A minibinder for a threonyl-tRNA synthetase editing domain

The starting design was a 91-residue minibinder that lay against a threonyl-tRNA synthetase editing domain-containing protein, whose sequence here may be a single domain. All structures and binding effects below came from calculation rather than experiment.

Target: MKMLMFDTEHFWFDTFDKGLENVDDIQKEEEIENTAVAFIHVEKEDEEKERKVAKSAVANLKWYLNKVNKEKIVLHSFAHLSSSKSSPEFAADIISAVGEKLENKGITVHTTPFGYFSEFSIHVRGESLAKVFKEI

Starting design: GDEEDAAKFLRAILKEMANMSEREKRELVQAIALAAMMVSDDSVEMHARNPSSQEETLEELFSKYPNTKKMIRFFRAMGNKEAAEILERVS

The two are predicted to dock like this:
């Protein structure tokens, strides 16, 4: 799993186009202020290590939220960071599970609709740690 | 310098895009935008919206973020062979 974590003043997204034909028809446009944003690429190798990967993802996202002093995060699936991809069903399930675990810890979680190509606007802060890459 | 390198990479990417579907173009443009954000030392404001032209979006992106060597290193570190190969052909 590859994660790009951003400390943002502003994140906007809009569901532009269905990426997968077998997902529900969703139209969603949101603006989220003062939020962390994680672009998450679930890889093929993660399918054999689900429990480990989910636990490590939660730990890294909590670490990041603490470092940037935030209690709100956007989880956005973006499967174009590496040449390895999991099945869509596995990626949706693991991102949902990570989001639920974060919510159980009192974090406000926004998850963009899975299986959509979304447009976005983002304002990343200029401070240290505003842009972090993690490989799991 | 960096501006000449960026113009060269932009032309090469635009050439590769001529053989892509609109979906593939949008995916590539967003991946390059994320790389530019990651390698920038400063605050970044980025708009990956559905423009009238993906090519215009890339022109603006490379004008603002000309450090293509850092972007190539980023894509190699990520294991994105397709994006890294496109950028390397002109380095």
């Amino acid at each position: 799993m590859k994660m790009l974590m951003f400390d943002t003043e502003h994140f906007w997204f809009d569901t532009f186009d269905k990426g997968l034909e077998n997902v529900d028809d969703i139209q969603k446009e949101e603006e989220i202020e003062n939020t962390a944003v994680a672009f998450i690429h679930v890889e093929k190798e993660d399918e054999e290590k689900e429990r480990k990967v989910a636990k490590s993802a939660v730990a890294n996202l909590k670490w990041y939220l603490n470092k940037v002093n935030k209690e709100k995060i956007v989880l956005h699936s973006f499967a174009h960071l590496s040449s390895s991809k999991s099945s869509p069903e596995f990626a949706a399930d693991i991102i949902s599970a990570v989001g639920e675990k974060l919510e159980n810890k009192g974090i406000t979680v926004h998850t963009t609709p899975f299986g959509y190509f979304s447009e976005f606007s983002i304002h990343v802060r200029g401070e240290s740690l505003a842009k972090v890459f993690k490989e799991i | 310098g960096d501006e000449e390198d960026a113009a060269k990479f932009l032309r090469a990417i635009l050439k590769e895009m001529a053989n892509m579907s609109e979906r593939e173009k949008r995916e590539l443009v967003q991946a390059i935008a994320l790389a530019a954000m990651m390698v920038s030392d400063d605050s970044v404001e980025m708009h990956a919206r559905n423009p009238s032209s993906q090519e215009e979006t890339l022109e603006e992106l490379f004008s603002k973020y000309p450090n293509t060597k850092k972007m190539i290193r980023f894509f190699r570190a990520m294991g994105n062979k397709e994006a890294a190969e496109i950028l390397e052909r002109v380095s």

The binder's second helix rested on a hydrophobic patch around the target's Leu4, Phe6 and Phe78. A short binder strand paired with the target's strand from Phe120 to Val124, and the fourth helix and following loop lay near the target's Leu81 and Ser83. Each design was made from, and compared with, the best so far, called the template. Edited residues always belong to the binder.

In Met38Leu + Val44Ser, the helix methionine had touched the target's Leu4, Phe6, Lys131, Val132 and Phe133, while the strand valine paired with target Val124. The predicted effect was strongly negative. Ser44 kept the pairing and hydrogen-bonded to target Lys131, but Leu38 reached only Leu4 and Phe6, suggesting that methionine's length mattered.

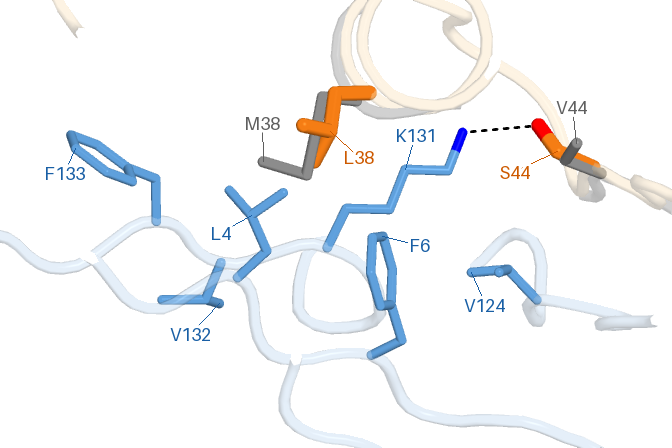
Met38Leu + Val44Ser near target Leu4, Phe6, Val124 and Lys131, with old side chains gray, new ones orange and target residues blue. Dashes in these pictures mark polar contacts in a single prediction; a bond that most other predictions lack is treated as absent in the text.

Met37Asn + Glu82Gln replaced a helix residue lying against the target's Phe6 and Ile122, and one that grazed its Ser83. The design scored far below the template. Asn37 retained only a backbone bond to target Lys131, and Gln82 had no lasting contact. A small polar amide probably suited the hydrophobic surface poorly.

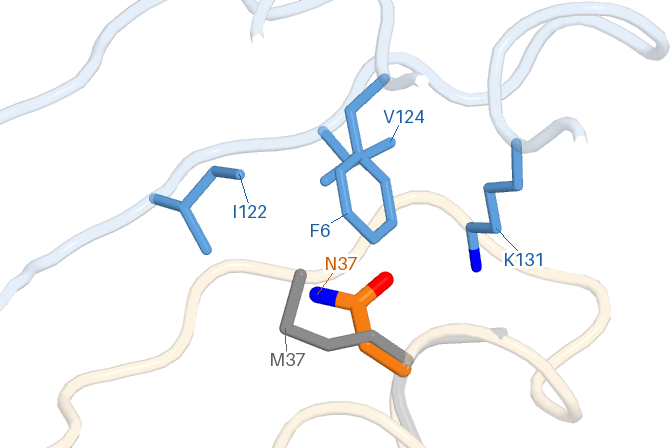
Met37Asn beside target Phe6, Ile122 and Lys131.

Ala31Leu + Asn50Ala altered an alanine against the target's Phe78 and a loop asparagine against its Phe16 and Glu119. The predicted effect was neutral, and the template stayed. Leu31 found no new partner, while Ala50 kept just a backbone bond to Glu119. Either both changes mattered little or they cancelled.

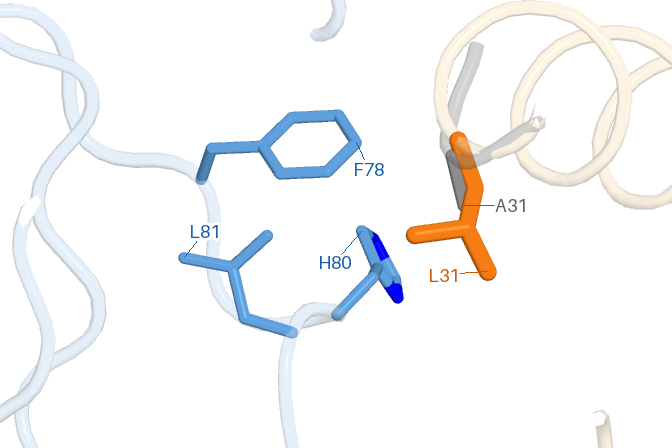
Ala31Leu near target Phe78, His80 and Leu81.

Before Glu45Leu + Asn80Phe, the glutamate scarcely reached the target's Ile122 and His123, and the asparagine touched its Leu81 and hydrogen-bonded to its His80 backbone. This pair scored far lower. Leu45 settled against His123 and Phe80 against Leu81, but the ring could not form the hydrogen bond, and binder Gly79 lost its pairing with target Ser83. Those polar losses may have outweighed the packing.

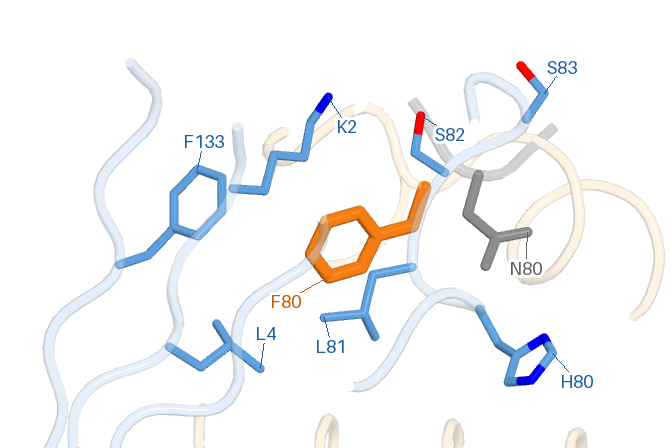
Asn80Phe near target His80, Leu81 and Ser83.

Leu34Lys + Asp41Ser + Arg49Leu changed a leucine seated among the target's Leu4, Phe6, Phe39 and Phe78, an aspartate skimming its Gly126 and Lys131, and an arginine touching its Trp12 and Ser121. The predicted effect was severely negative, and the binder could not be placed reliably. Burying a charge in the hydrophobic patch was a plausible cause, though untested alone.

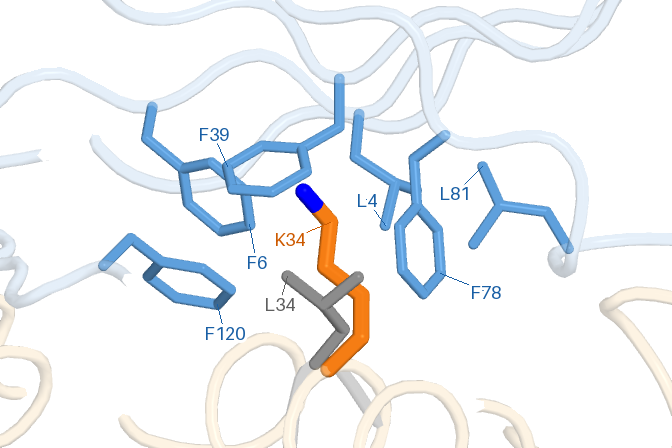
Leu34Lys, laid onto the earlier design's pose, among target Leu4, Phe6, Phe39 and Phe78.

Met37Ile + Met46Ile exchanged the methionine on the target's Phe6 and Ile122 and a strand methionine paired by backbone with Ile122. The design scored above the template and replaced it. Ile37 touched target Phe6, Val124 and Lys131, while Ile46 added side-chain packing on Ile122. Isoleucine's branching favors strands and may have steadied the pairing, but the two edits share the credit.

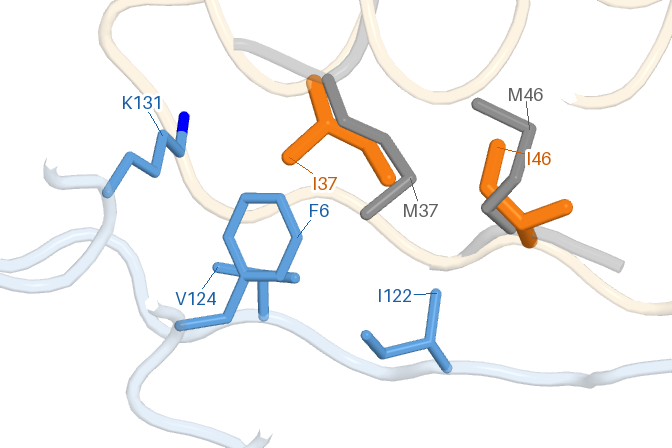
Met37Ile + Met46Ile against target Phe6, Ile122, Val124 and Lys131.

Met38Phe + Glu45Lys + Ile46Ala involved residues that now rested on the target's Leu4, Phe6, Lys131 and Phe133, on its His123, and on its Ile122, respectively. The predicted effect was negative. Phe38 kept the methionine's partners and Lys45 stayed on His123, but Ala46 was too short to pack, and binder Ile37 lost target Val124 and Lys131. The thinner packing probably contributed.

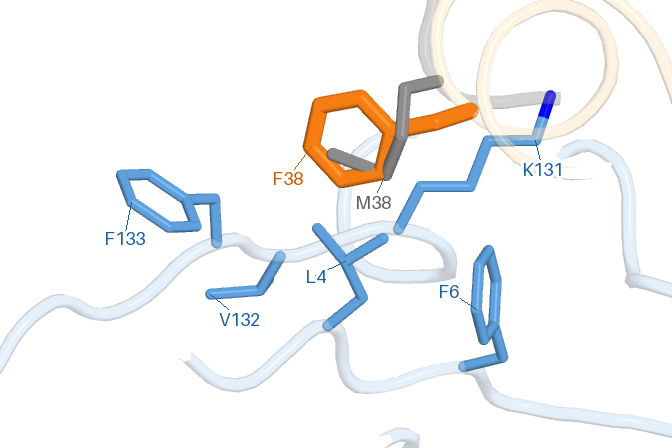
Met38Phe among target Leu4, Phe6, Lys131 and Phe133.

Ile37Glu + Ile46Gln + His47Ser replaced both isoleucines, which covered the target's Phe6, Ile122 and Val124, and a histidine brushing its Ser121. The result scored far below the template, with no dependable binding arrangement. Charged and polar groups would probably shed water here without finding compensating partners.

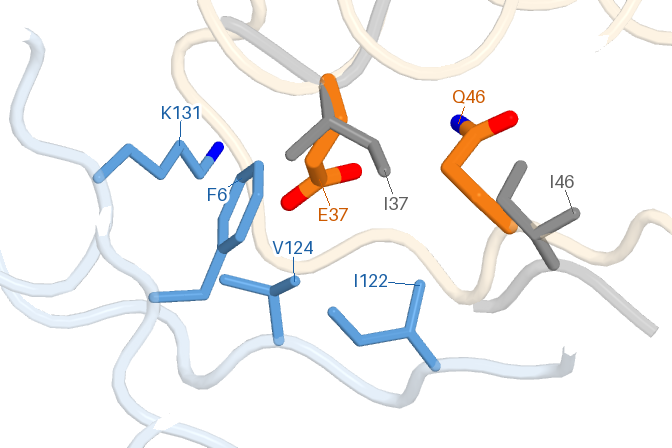
Ile37Glu + Ile46Gln near target Phe6, Ile122 and Val124.

Arg23Pro + Leu34Arg + Lys81Ala changed an arginine loosely near the target's Gly19, the leucine in the hydrophobic patch, and a lysine whose backbone bonded to target Ser83. A large negative effect was predicted. Pro23 touched target Phe117, and Ala81 lost the bond. Arg34 hydrogen-bonded to target His76 but left Leu4 and Phe6, again suggesting that this site disfavored charge.

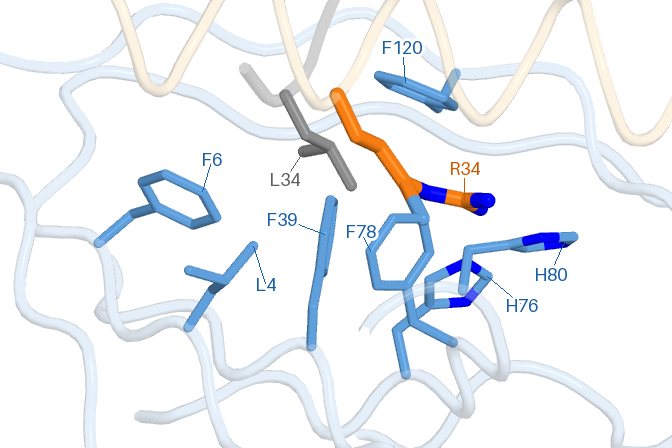
Leu34Arg near target Leu4, Phe6, His76 and Phe78.

Leu34Phe + Glu45Ser + Ile46Arg altered the same leucine and the strand residues lying on the target's His123 and Ile122. It scored well below the template. Phe34 kept all the leucine's partners, but both strand positions lost their packing. Binder Gln30 also lost its bond to target Ser118, perhaps because the larger ring shifted the helix.

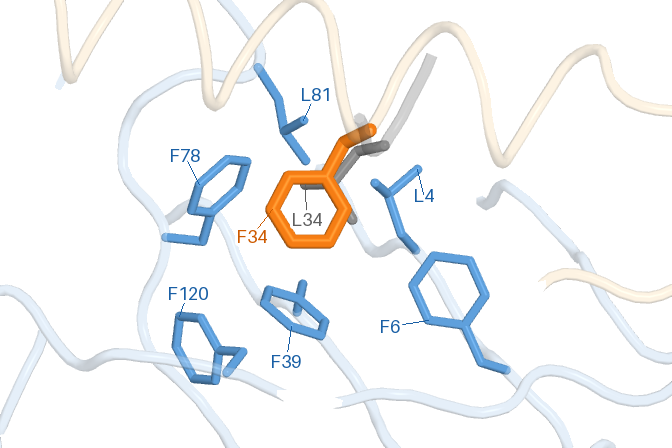
Leu34Phe among target Leu4, Phe6, Phe39 and Phe78.

In Leu34Phe + Ala48His + Lys81Gln, the leucine was edited alongside residues whose backbones bonded to the target's Ser121 and Ser83. The predicted effect was strongly negative. Phe34 additionally reached target His80 and Phe120, and His48 paired with Phe120, but Gln81 lost its bond. Binder Gln30, Met38 and Ile46 each lost packing, consistent with a ring that crowded the interface.

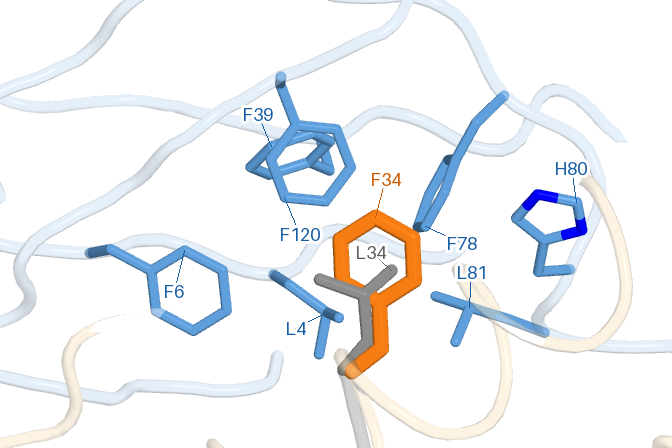
Leu34Phe near target Phe6, Phe78, His80 and Phe120.

Ile46Leu + Met78Tyr changed the isoleucine on the target's Ile122 and a fourth-helix methionine touching its Lys2, Leu81 and Phe133. The design scored below the template. Leu46 preserved its contacts. Tyr78 bonded through its backbone to Lys2 but left Leu81, and nearby backbone bonds to target Ser83 disappeared, so the rigid ring may have displaced this region.

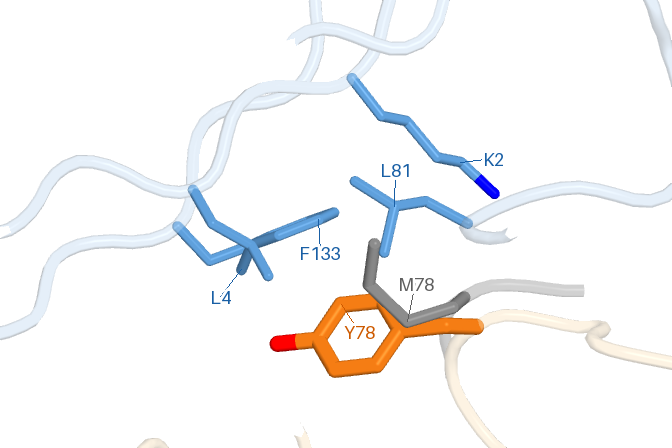
Met78Tyr beside target Lys2, Leu81 and Phe133.

Ile46Pro + Asn80His + Glu82Asp replaced the strand residue paired with the target's Ile122, the asparagine bonded to its His80, and the glutamate grazing its Ser83. The predicted effect was large and negative. The new histidine kept the bond and Asp82 remained peripheral. Pro46 still packed but, lacking an amide hydrogen, lost the pairing, the likeliest cause.

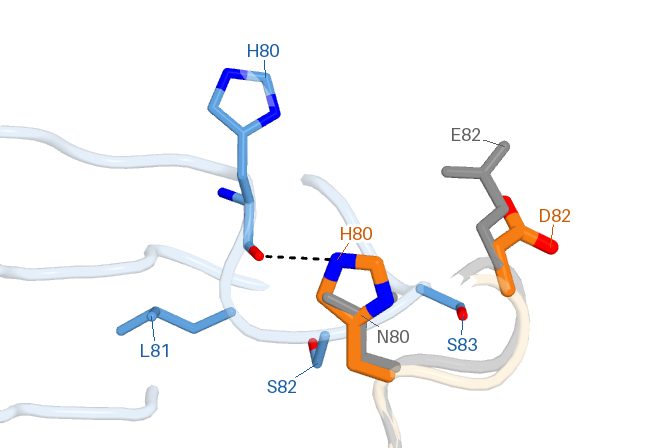
Asn80His + Glu82Asp near target His80, Leu81, Ser82 and Ser83.

Arg49Lys + Asn80Ile edited that asparagine and an arginine that touched the target's Trp12 and Ser121 and formed a salt bridge with its Glu31. This design scored lower than the template. Lys49 kept only Trp12, and Ile80 touched target His80 without hydrogen bonding. Either polar loss could have contributed.

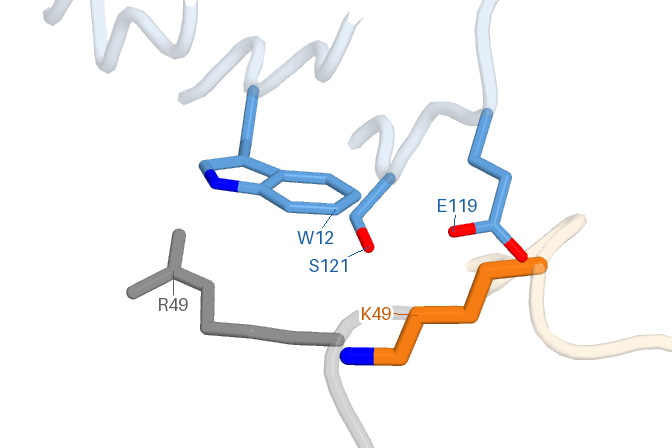
Arg49Lys, with the old binder laid onto the new pose, near target Trp12, Glu119 and Ser121.

For Glu27Leu + Ile37Phe, the original residues lay on the target's His80 and Phe117 and on its Phe6, Val124 and Lys131. The predicted effect was markedly negative. Both replacements kept those partners, and Phe37 added target Ile122, although binder Arg26 and Gln30 left Phe117. The contacts did not explain so large a drop.

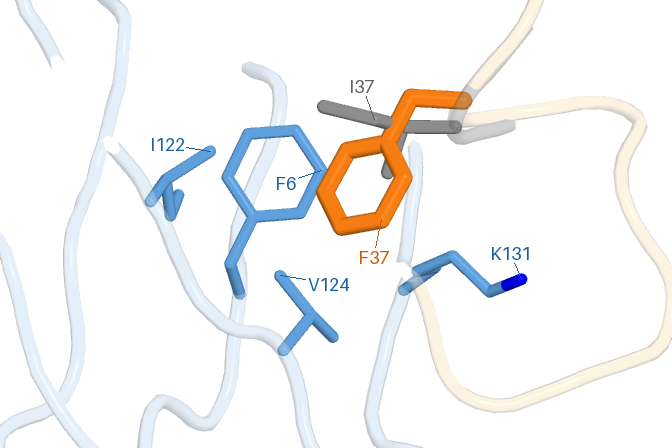
Ile37Phe against target Phe6, Ile122, Val124 and Lys131.

Val44Ile + Asn80Arg changed the valine paired with the target's Val124 and the asparagine against its His80 and Leu81. It scored below the template. Ile44 added packing on Val124 and Arg80 preserved the asparagine's contacts, but binder Ile37 lost its bond to target Lys131 and Ile46 its packing on Ile122. The extra bulk may have disturbed these neighbors.

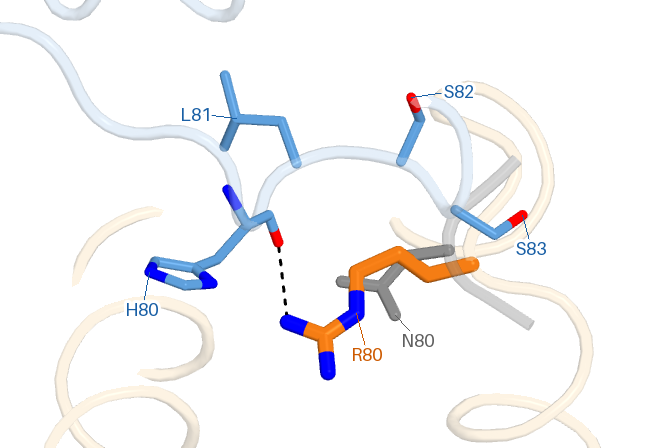
Asn80Arg beside target His80, Leu81 and Ser83.

Glu27Gln + Gln30Glu + Ala48Val altered the glutamate on the target's His80 and Phe117, a glutamine that lay on its Phe78, Phe117 and Phe120 and bonded to Ser118, and the alanine bonded to its Ser121. The design scored about level with the template, which was retained. Gln27 hydrogen-bonded to His80 and Val48 paired with and packed on Phe120, while Glu30 kept only Phe120. Gains and losses may have balanced.

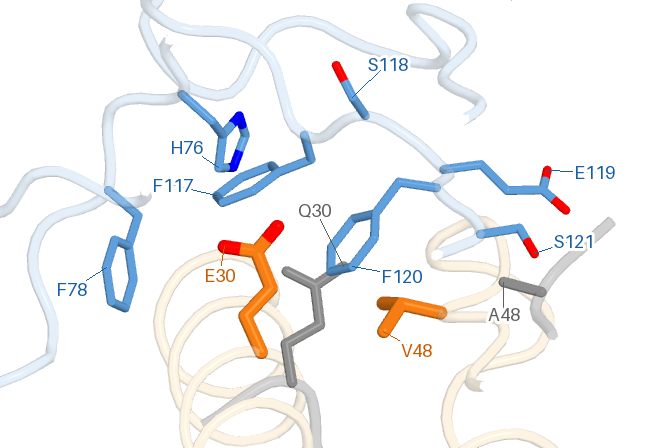
Gln30Glu + Ala48Val near target Phe78, Ser118 and Phe120.

Arg26Gln + Ala48Val + Asn50Arg replaced an arginine that lay on the target's Phe16 and Phe117 and formed a salt bridge with its Glu119, the same alanine, and an asparagine now without stable contact. The predicted effect was positive, and the edits were kept. Gln26 stayed on both rings, Val48 again engaged target Phe120, and Arg50 lay on Phe16 while bridging target Asp14 and Glu119. The positive charge was probably better placed, though no edit was isolated.

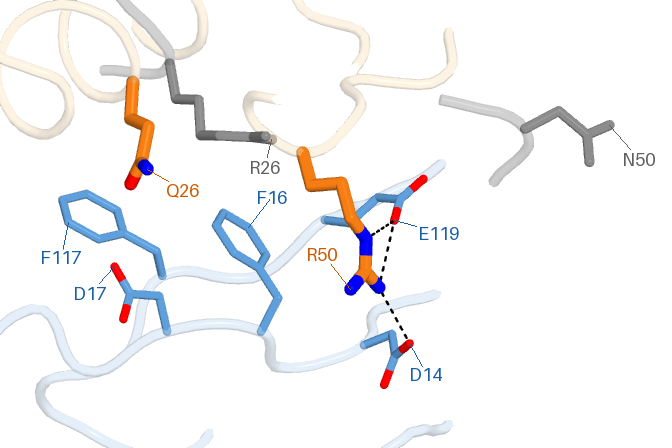
Arg26Gln + Asn50Arg near target Asp14, Phe16, Phe117 and Glu119.

That design was the best overall. Carrying Arg26Gln + Met37Ile + Met46Ile + Ala48Val + Asn50Arg, it scored far above the start, with a confidently modelled interface.

Final design: GDEEDAAKFLRAILKEMANMSEREKQELVQAIALAAIMVSDDSVEIHVRRPSSQEETLEELFSKYPNTKKMIRFFRAMGNKEAAEILERVS

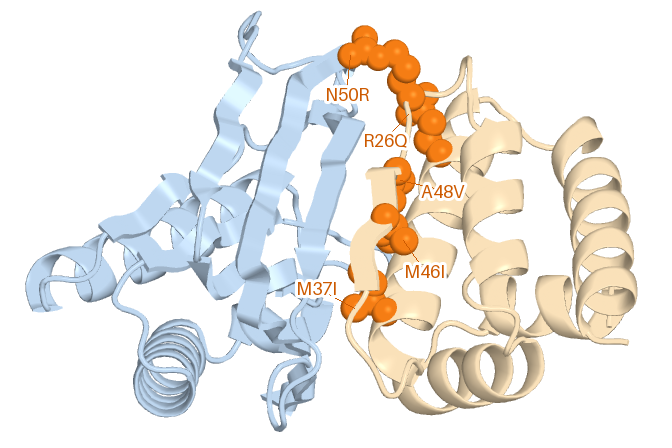
The whole final complex, with the target pale blue, the binder pale orange and side chains that differ from the start as orange spheres.

The predictions favored a nonaromatic hydrophobic helix face, with binder Leu34, Ile37 and Met38 covering the patch around the target's Leu4 and Phe6. They favored branched hydrophobic residues at binder positions 44, 46 and 48, paired with the target's strand, and arginine at 50 beside the target's Asp14 and Glu119. The best design also retained Gln30, Met78 and Asn80. Although edits always came in groups, the predictions argued against charged, polar or aromatic residues at binder positions 34 and 37, against proline or polar residues at 46, and against replacing Met38 or Asn80.